# Side-chain requirements of a minibinder against a bacterial TNT domain-containing protein

This site on a bacterial TNT domain-containing protein posed a mixed chemical problem: hydrophobic side chains on helices and loops lay among carboxylates and backbone amides. A binder had to cover the nonpolar surface without leaving buried polar groups unpaired.

Target sequence: MGAQDVPKIHDPSFRGDMIIRFLPDSDQVLARMDRSTVQVFTNLADYLQLYGPYVDRVGYPDGKYLWHRPVGERPTYFEYRSLDIFALNDPYYSYEIKQLPQGCSIRTGINVPYFDLPGGARQVQFLAEDIVLTAIECLELGILTGRSE

Starting binder, 67 residues in three helices: SMSIRELLDYLIEKFAEVNELIREGRREEVLRVVEEIRKVLAENYPKMLKDFESWKAKVIKMLEERQ

A model of the two together, with the target as the first chain:
Amino acid sequence: MGAQDVPKIHDPSFRGDMIIRFLPDSDQVLARMDRSTVQVFTNLADYLQLYGPYVDRVGYPDGKYLWHRPVGERPTYFEYRSLDIFALNDPYYSYEIKQLPQGCSIRTGINVPYFDLPGGARQVQFLAEDIVLTAIECLELGILTGRSE
Amino acid sequence: SMSIRELLDYLIEKFAEVNELIREGRREEVLRVVEEIRKVLAENYPKMLKDFESWKAKVIKMLEERQ
């Protein structure tokens, strides 16, 4: 298996810079995203045209935060994901978006700095009506399927 | 004092150690490394102790389920 095929999120050599470039006021933060960058999609084709079908996650599947993974690129660095530092010991999963059922939406935006880490990753969440879904719920509803990469 | 980068590097190494000890069923050694981590955080990043306790609880659960 080639190095490009296996995520290196836990590898000490796979690290982002630590420069915090923007600190929004607290009322401009939504779910650890900069509110001014938030987009909501109810049409899957519109989302896929901008971002493609791949998302990933650092964390067990009972969590609600996912991240955009650009086609043909490595995962974004841990430091950009607005995660607490202990999430470094959590597993990495990769997913593909397969459908967006009626009444569901995709909410995406740019992570803010957190725990003195810079933020800057594109976060992705799935909602059914106004309820944010976990990765497990997305798998059960057929919104997501697991990937090996 | 320890920078956030130095803390990340430290934790990556310690998580690898803890995960190996859990896999080998070495409960007492797991708990000693977990306490070492707590001391480092208490001295350098005490605001992370709340998140540390949540992580420790997961480690203890994994030790119980190892059997």

All structures and binding effects were predicted by computation, and experiments might show otherwise. Each step was compared with the parent, the best design up to that point. Edits always refer to binder residues.

## Helix 1 and the hydrophobic patch

In step 1, Arg5Tyr+Leu7Pro was predicted to be severely damaging. Binder Arg5 had rested against target Arg15 and Met18, and binder Leu7 against target Ile85. The variant could not be placed reliably, plausibly because proline, lacking a backbone NH, disturbed helix 1.

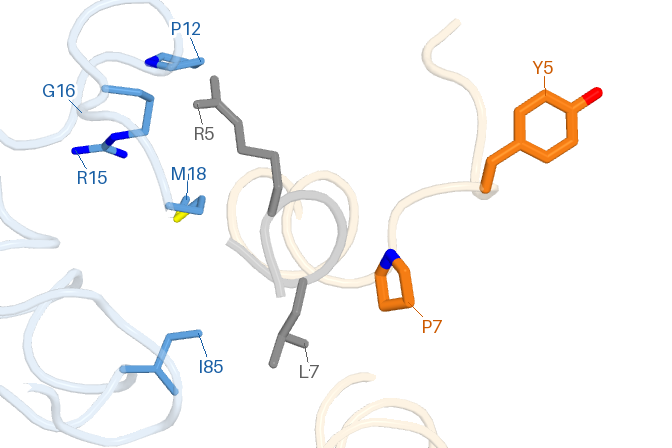
Arg5Tyr+Leu7Pro overlaid on the parent pose near target Arg15, Met18 and Ile85, with old side chains gray, new ones orange and target residues blue. Each close-up shows one of several predicted models, with close polar atoms joined by dashes; the description keeps to bonds found in a majority of the models.

With Phe15Ser+Trp55Phe in step 2, computed binding went down sharply. Binder Phe15 had covered target Phe86, Leu88 and Asn89, while binder Trp55 also met that phenylalanine. No dependable pose emerged, but shrinking both side chains probably uncovered the patch.

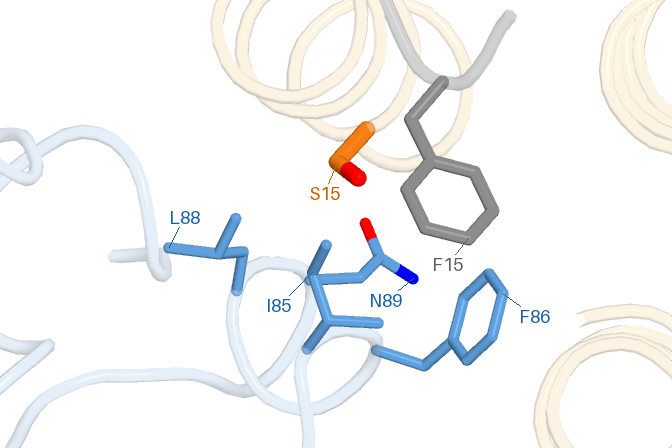
Phe15Ser beside target Ile85, Phe86, Leu88 and Asn89.

Step 3 introduced Ile12Val+Leu41Ile+Lys47Leu+Phe52Ile, and the modelled interface deteriorated. Binder Ile12 had touched target Pro12 and Leu88, and binder Leu41 and Phe52 had met target Phe86. Smaller or differently branched replacements may have fitted less closely, although their placement was uncertain.

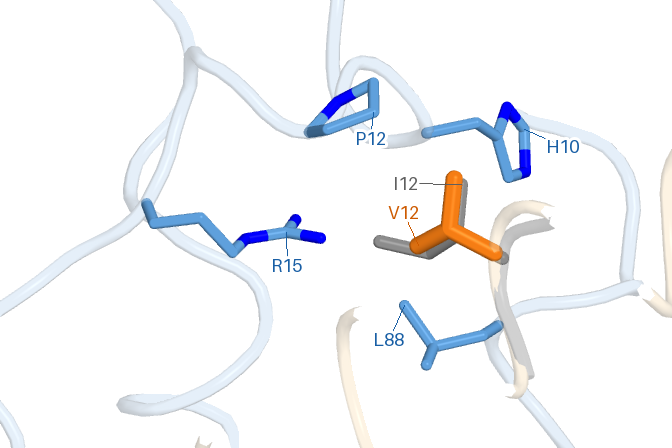
Ile12Val overlaid on the parent pose near target Pro12 and Leu88.

Ile4Tyr+Asn19Ser+Asp51His+Phe52Leu, step 4, was predicted to be damaging. In the parent, Ile4 lay against target Met18 and Leu117, and binder Asn19 hydrogen-bonded to target Asn89. Serine may have been too short for that bond, but four edits and an unresolved pose left the cause open.

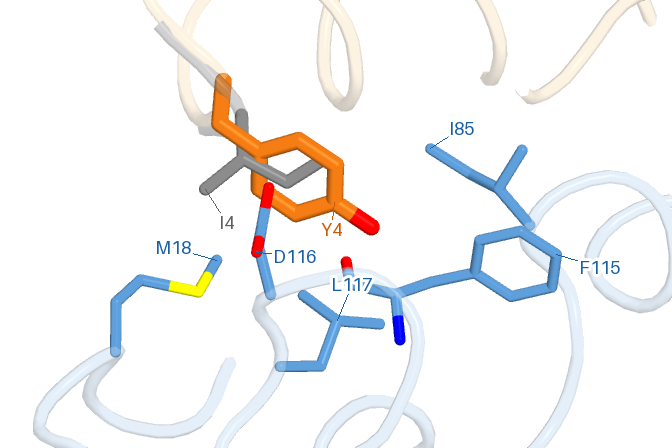
Ile4Tyr overlaid on the parent pose near target Met18 and Leu117.

In step 5, Ile4His+Phe15Pro+Phe52Ile+Lys58Tyr sent computed binding far down. The edits removed two binder rings that had contacted target Phe86 and put proline inside helix 1. Either change might explain why no reliable complex was obtained.

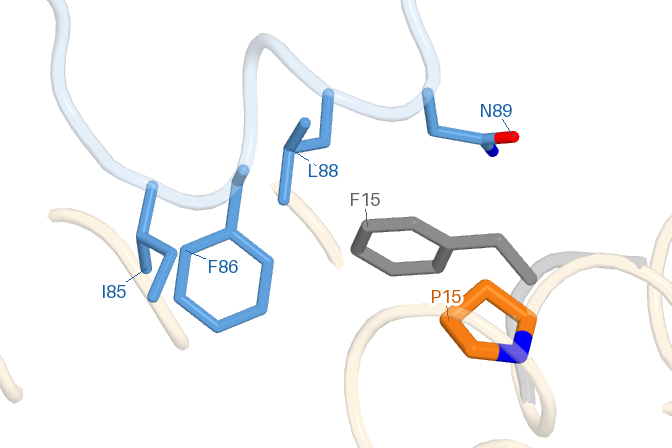
Phe15Pro overlaid on the parent pose near target Phe86, Leu88 and Asn89.

## Around target Glu79, Asp84 and Asp116

Step 6, Leu8Met+Met48Ser+Asp51Asn+Ser54Lys, was predicted to be advantageous and supplied the new parent. Binder Asp51 had sat near the like-charged target Asp84, whereas neutral Asn51 hydrogen-bonded to it, plausibly relieving repulsion. Binder residue 8 traded target Met18 and Ile85 for Phe78 and Leu117, and binder Ser48 kept target Phe115 but lost Ile85. No edit's contribution was isolated.

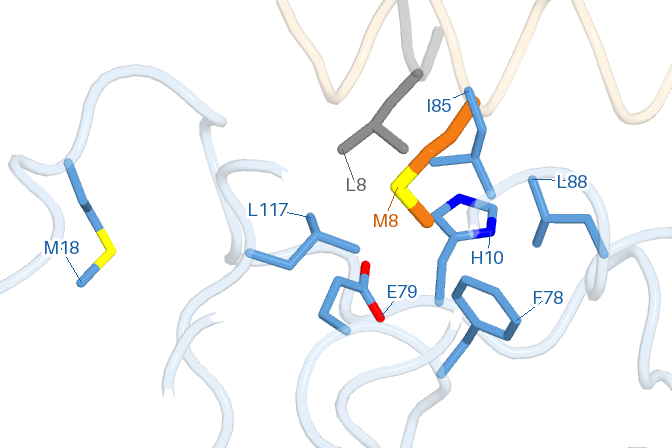
Leu8Met among target Phe78, Glu79, Ile85, Leu88 and Leu117.

After Lys47Val+Ser48Trp+Phe52Val+Trp55Val in step 7, the modelled interface deteriorated greatly. Binder Lys47 had formed a salt bridge with target Asp116, and binder Phe52 and Trp55 had bordered target Phe86. The new pose was uncertain, but valine offered neither the charge nor the aromatic surface, and tryptophan at binder position 48 may have caused crowding.

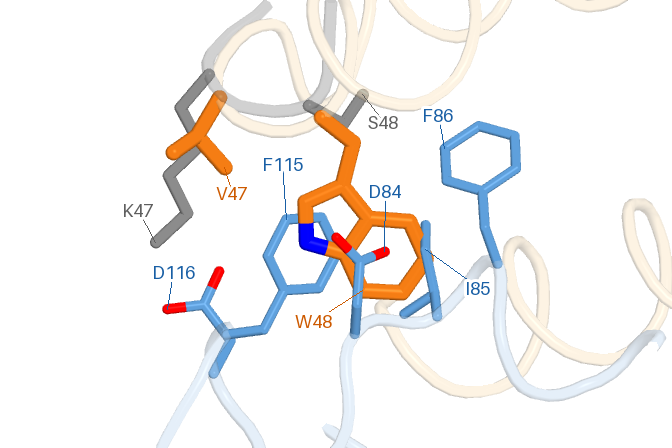
Lys47Val+Ser48Trp overlaid on the parent pose near target Phe115 and Asp116.

Step 8 combined Arg5Lys+Asp9His+Asn51Ile+Lys58Phe, and computed binding went down. Binder Arg5 had hydrogen-bonded to target His10 and the backbone of Asp11 and Phe14, and lysine kept only the last of these. Binder Ile51 still touched target Asp84 but could not hydrogen-bond to it. Lost polar pairing was a likely cause.

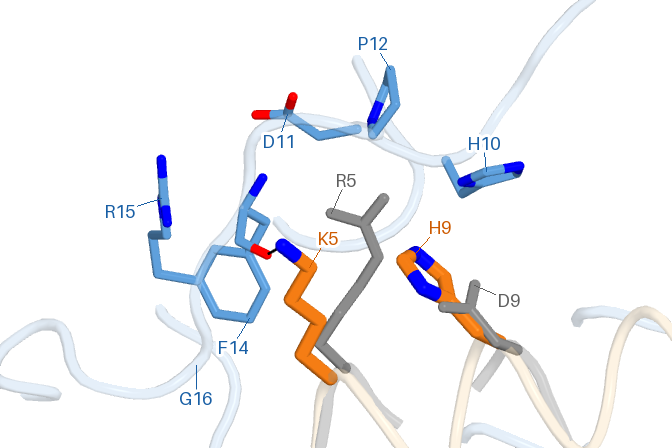
Arg5Lys+Asp9His near target His10, Asp11 and Phe14.

Lys47Tyr+Lys58Trp was predicted to be highly damaging in step 9. Neither new ring held a consistent target contact, so apparently nothing offset the loss of binder Lys47's salt bridge to target Asp116 and its contact with target Phe115. Binder Asn19 also lost its hydrogen bond to target Asn89.

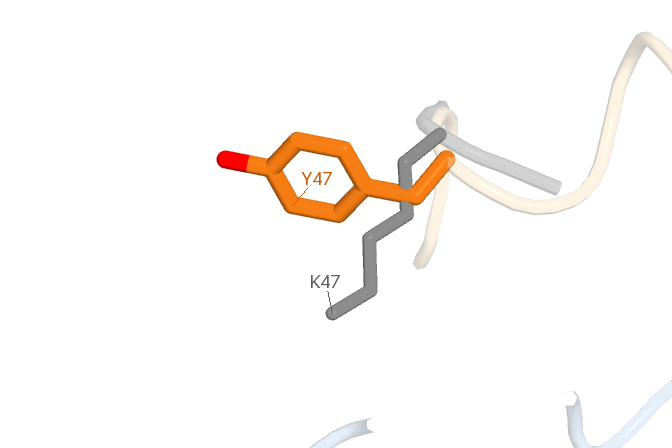
Lys47Tyr, with the parent superimposed on the variant pose.

## The binder loop and its flanking helices

With Tyr45Phe+Asn51Glu in step 10, the modelled interface improved greatly, and both edits were carried forward. Tyr45, in the binder loop, had only grazed target Asp116. In a shifted pose, Phe45 lay against target Ile85, Asp116 and Leu117, suggesting that a ring without a hydroxyl settled more readily there. Binder Glu51 gave up the hydrogen bond to target Asp84 but reached target Ile19 and Ile20.

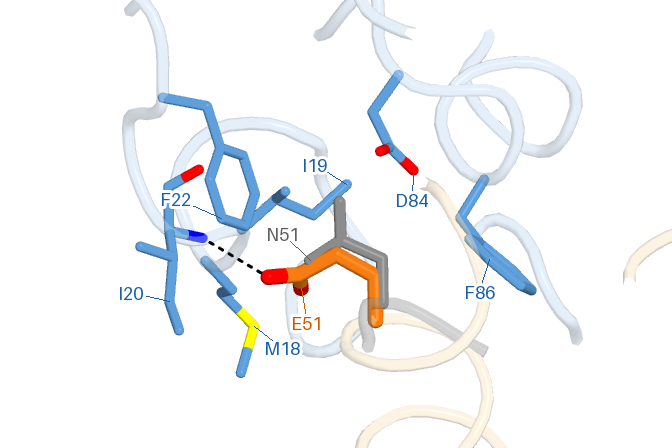
Asn51Glu near target Ile19, Ile20, Asp84 and Phe86, with the parent superimposed on the variant pose.

Step 11, Phe15Ile+Leu41Phe+Phe52Ile+Arg66Ile, brought computed binding steeply down. Binder Phe15, Leu41 and Phe52 had all converged on target Phe86. Removing two rings and adding one elsewhere probably spoiled that fit, though no trustworthy pose was available to show it.

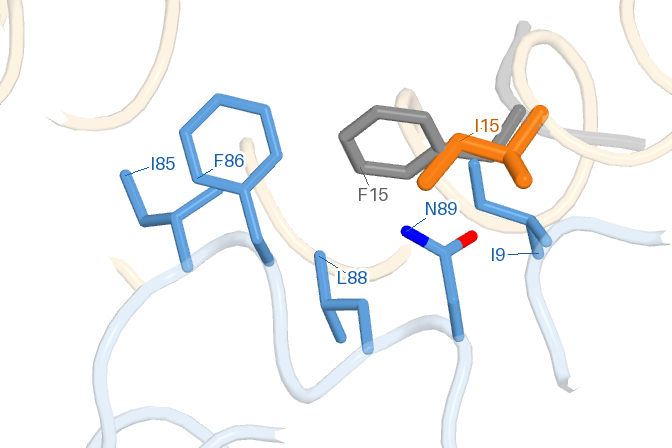
Phe15Ile overlaid on the parent pose near target Ile85, Phe86, Leu88 and Asn89.

In step 12, Lys47Gln+Lys54Glu was predicted to be tolerated, with essentially no change, and the parent was retained. Like the lysine it replaced, binder Gln47 touched and hydrogen-bonded to target Asp116, suggesting that a neutral polar partner could suffice. Binder residue 54 had no persistent target contact in either design.

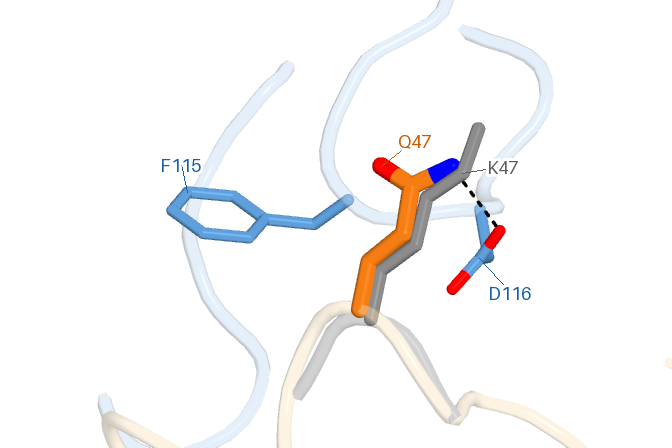
Lys47Gln beside target Phe115 and Asp116.

## Helix 3 and the target's N-terminal loop

Glu51Asn+Met62Lys, step 13, made computed binding go up, and this variant became the parent. Binder Asn51 hydrogen-bonded to target Asp84 and the Ile20 backbone, where glutamate had only made packing contacts. Binder Lys62 preserved methionine's contact with target Phe14 and added a salt bridge to target Asp11. Hydrogen bonds also formed from binder Asn19 to target Asn89 and from binder Lys54 to the target Met18 backbone. Either edit may have contributed.

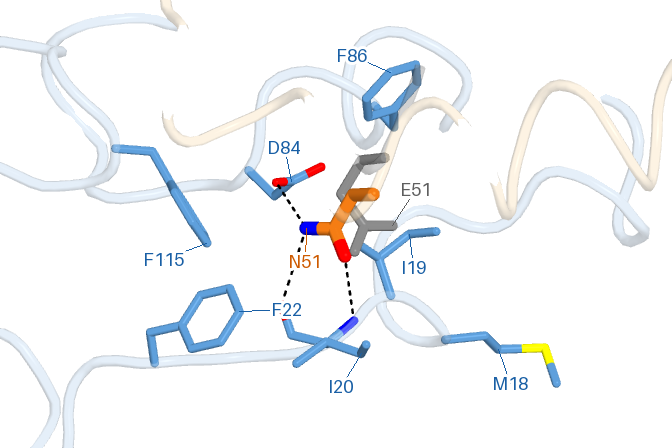
Glu51Asn among target Ile19, Ile20, Asp84 and Phe86.

Step 14 made Asp9Ile+Lys58Leu, and the modelled interface deteriorated markedly. Binder Lys58 had lain along target Phe14 and hydrogen-bonded to the target Ser13 backbone. Leucine did neither, and the pose shifted. Binder position 9 lacked stable target contacts before and after, making loss of the lysine the likelier cause.

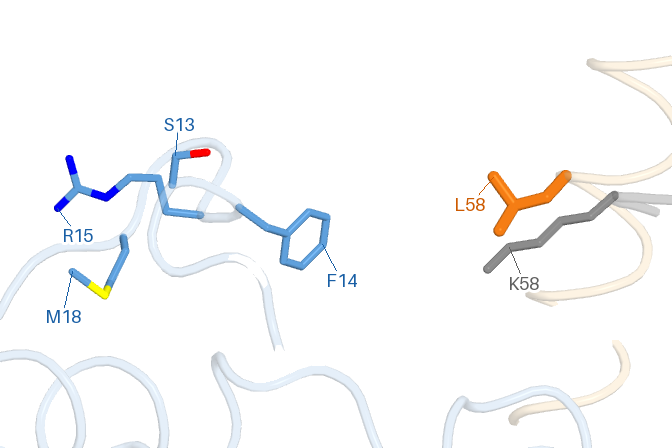
Lys58Leu near target Ser13 and Phe14.

## The surroundings of target Ile85 and Phe86

In step 15, Phe15Leu+Ser48Glu was predicted to be strongly damaging. Binder Leu15 kept target Phe86 but no longer reached Leu88 or Asn89. Binder Glu48, replacing a serine at the margin of contact, brought negative charge close to target Asp84. Reduced coverage and repulsion may both have mattered.

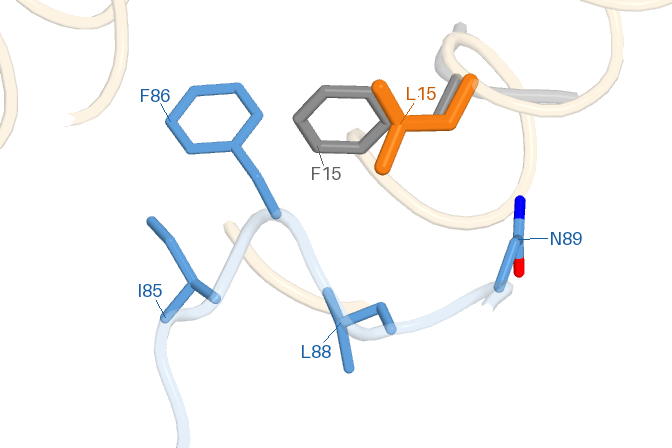
Phe15Leu near target Phe86, Leu88 and Asn89, with the parent superimposed on the variant pose.

With Met8Leu+Phe45Tyr+Asn51Glu+Trp55Phe in step 16, computed binding went down substantially. In the shifted pose, binder Glu51 faced target Asp84 without asparagine's hydrogen bonds, and binder Phe55 lacked tryptophan's contact with target Phe14. New contacts from binder Leu8 and Tyr45 apparently did not compensate. Glu51 had accompanied a gain in step 10, so its effect probably depended on the pose and the other edits.

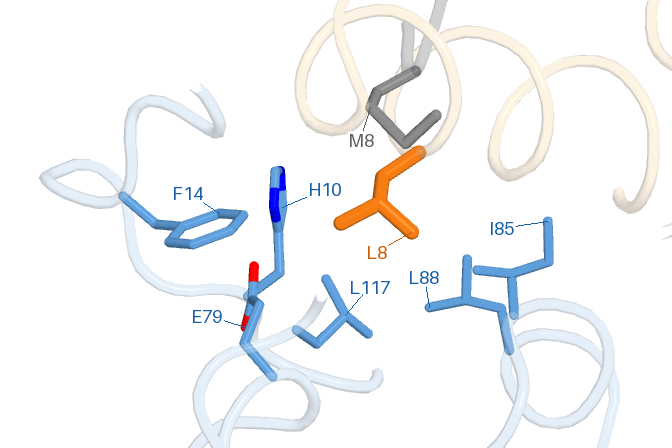
Met8Leu near target Phe14, Glu79, Ile85 and Leu88, with the parent superimposed on the variant pose.

## The whole interface

The step 13 design ranked highest, with predicted binding far above that of the start. It carried Leu8Met+Tyr45Phe+Met48Ser+Asp51Asn+Ser54Lys+Met62Lys.

Final sequence: SMSIRELMDYLIEKFAEVNELIREGRREEVLRVVEEIRKVLAENFPKSLKNFEKWKAKVIKKLEERQ

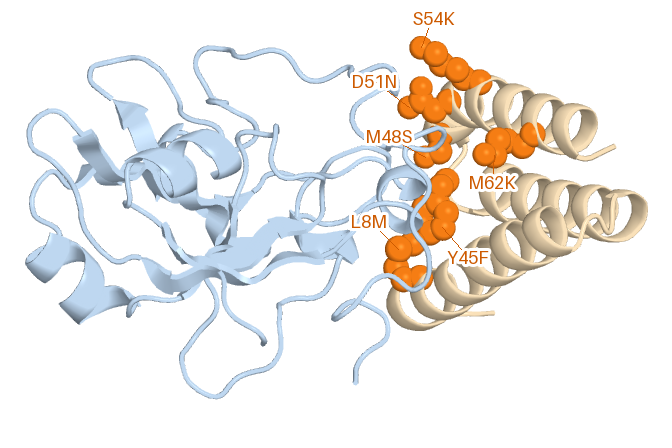
The final complex, with the target pale blue, the binder pale orange and side chains that differ from the start as orange spheres.

The predictions favored a hydrophobic enclosure of target Ile85, Phe86 and Leu88, built from aromatic residues at binder positions 15, 45, 52 and 55 and aliphatic ones at 8, 11, 12 and 41. Around it, they favored matched polar groups: binder Asn51 at target Asp84, binder Asn19 at target Asn89, binder Arg5 at target Glu79, and lysine or glutamine at binder position 47 beside target Asp116. Binder lysines 58 and 62 suited the target's N-terminal loop, laying their chains on Phe14 while reaching the Ser13 backbone and Asp11, respectively.

Because edits always came in groups, these preferences remained inferences. The predictions disfavored helical prolines, smaller replacements for the central aromatic residues, unpaired carboxylates near target Asp84, and hydrophobic replacements for side chains that made polar contacts.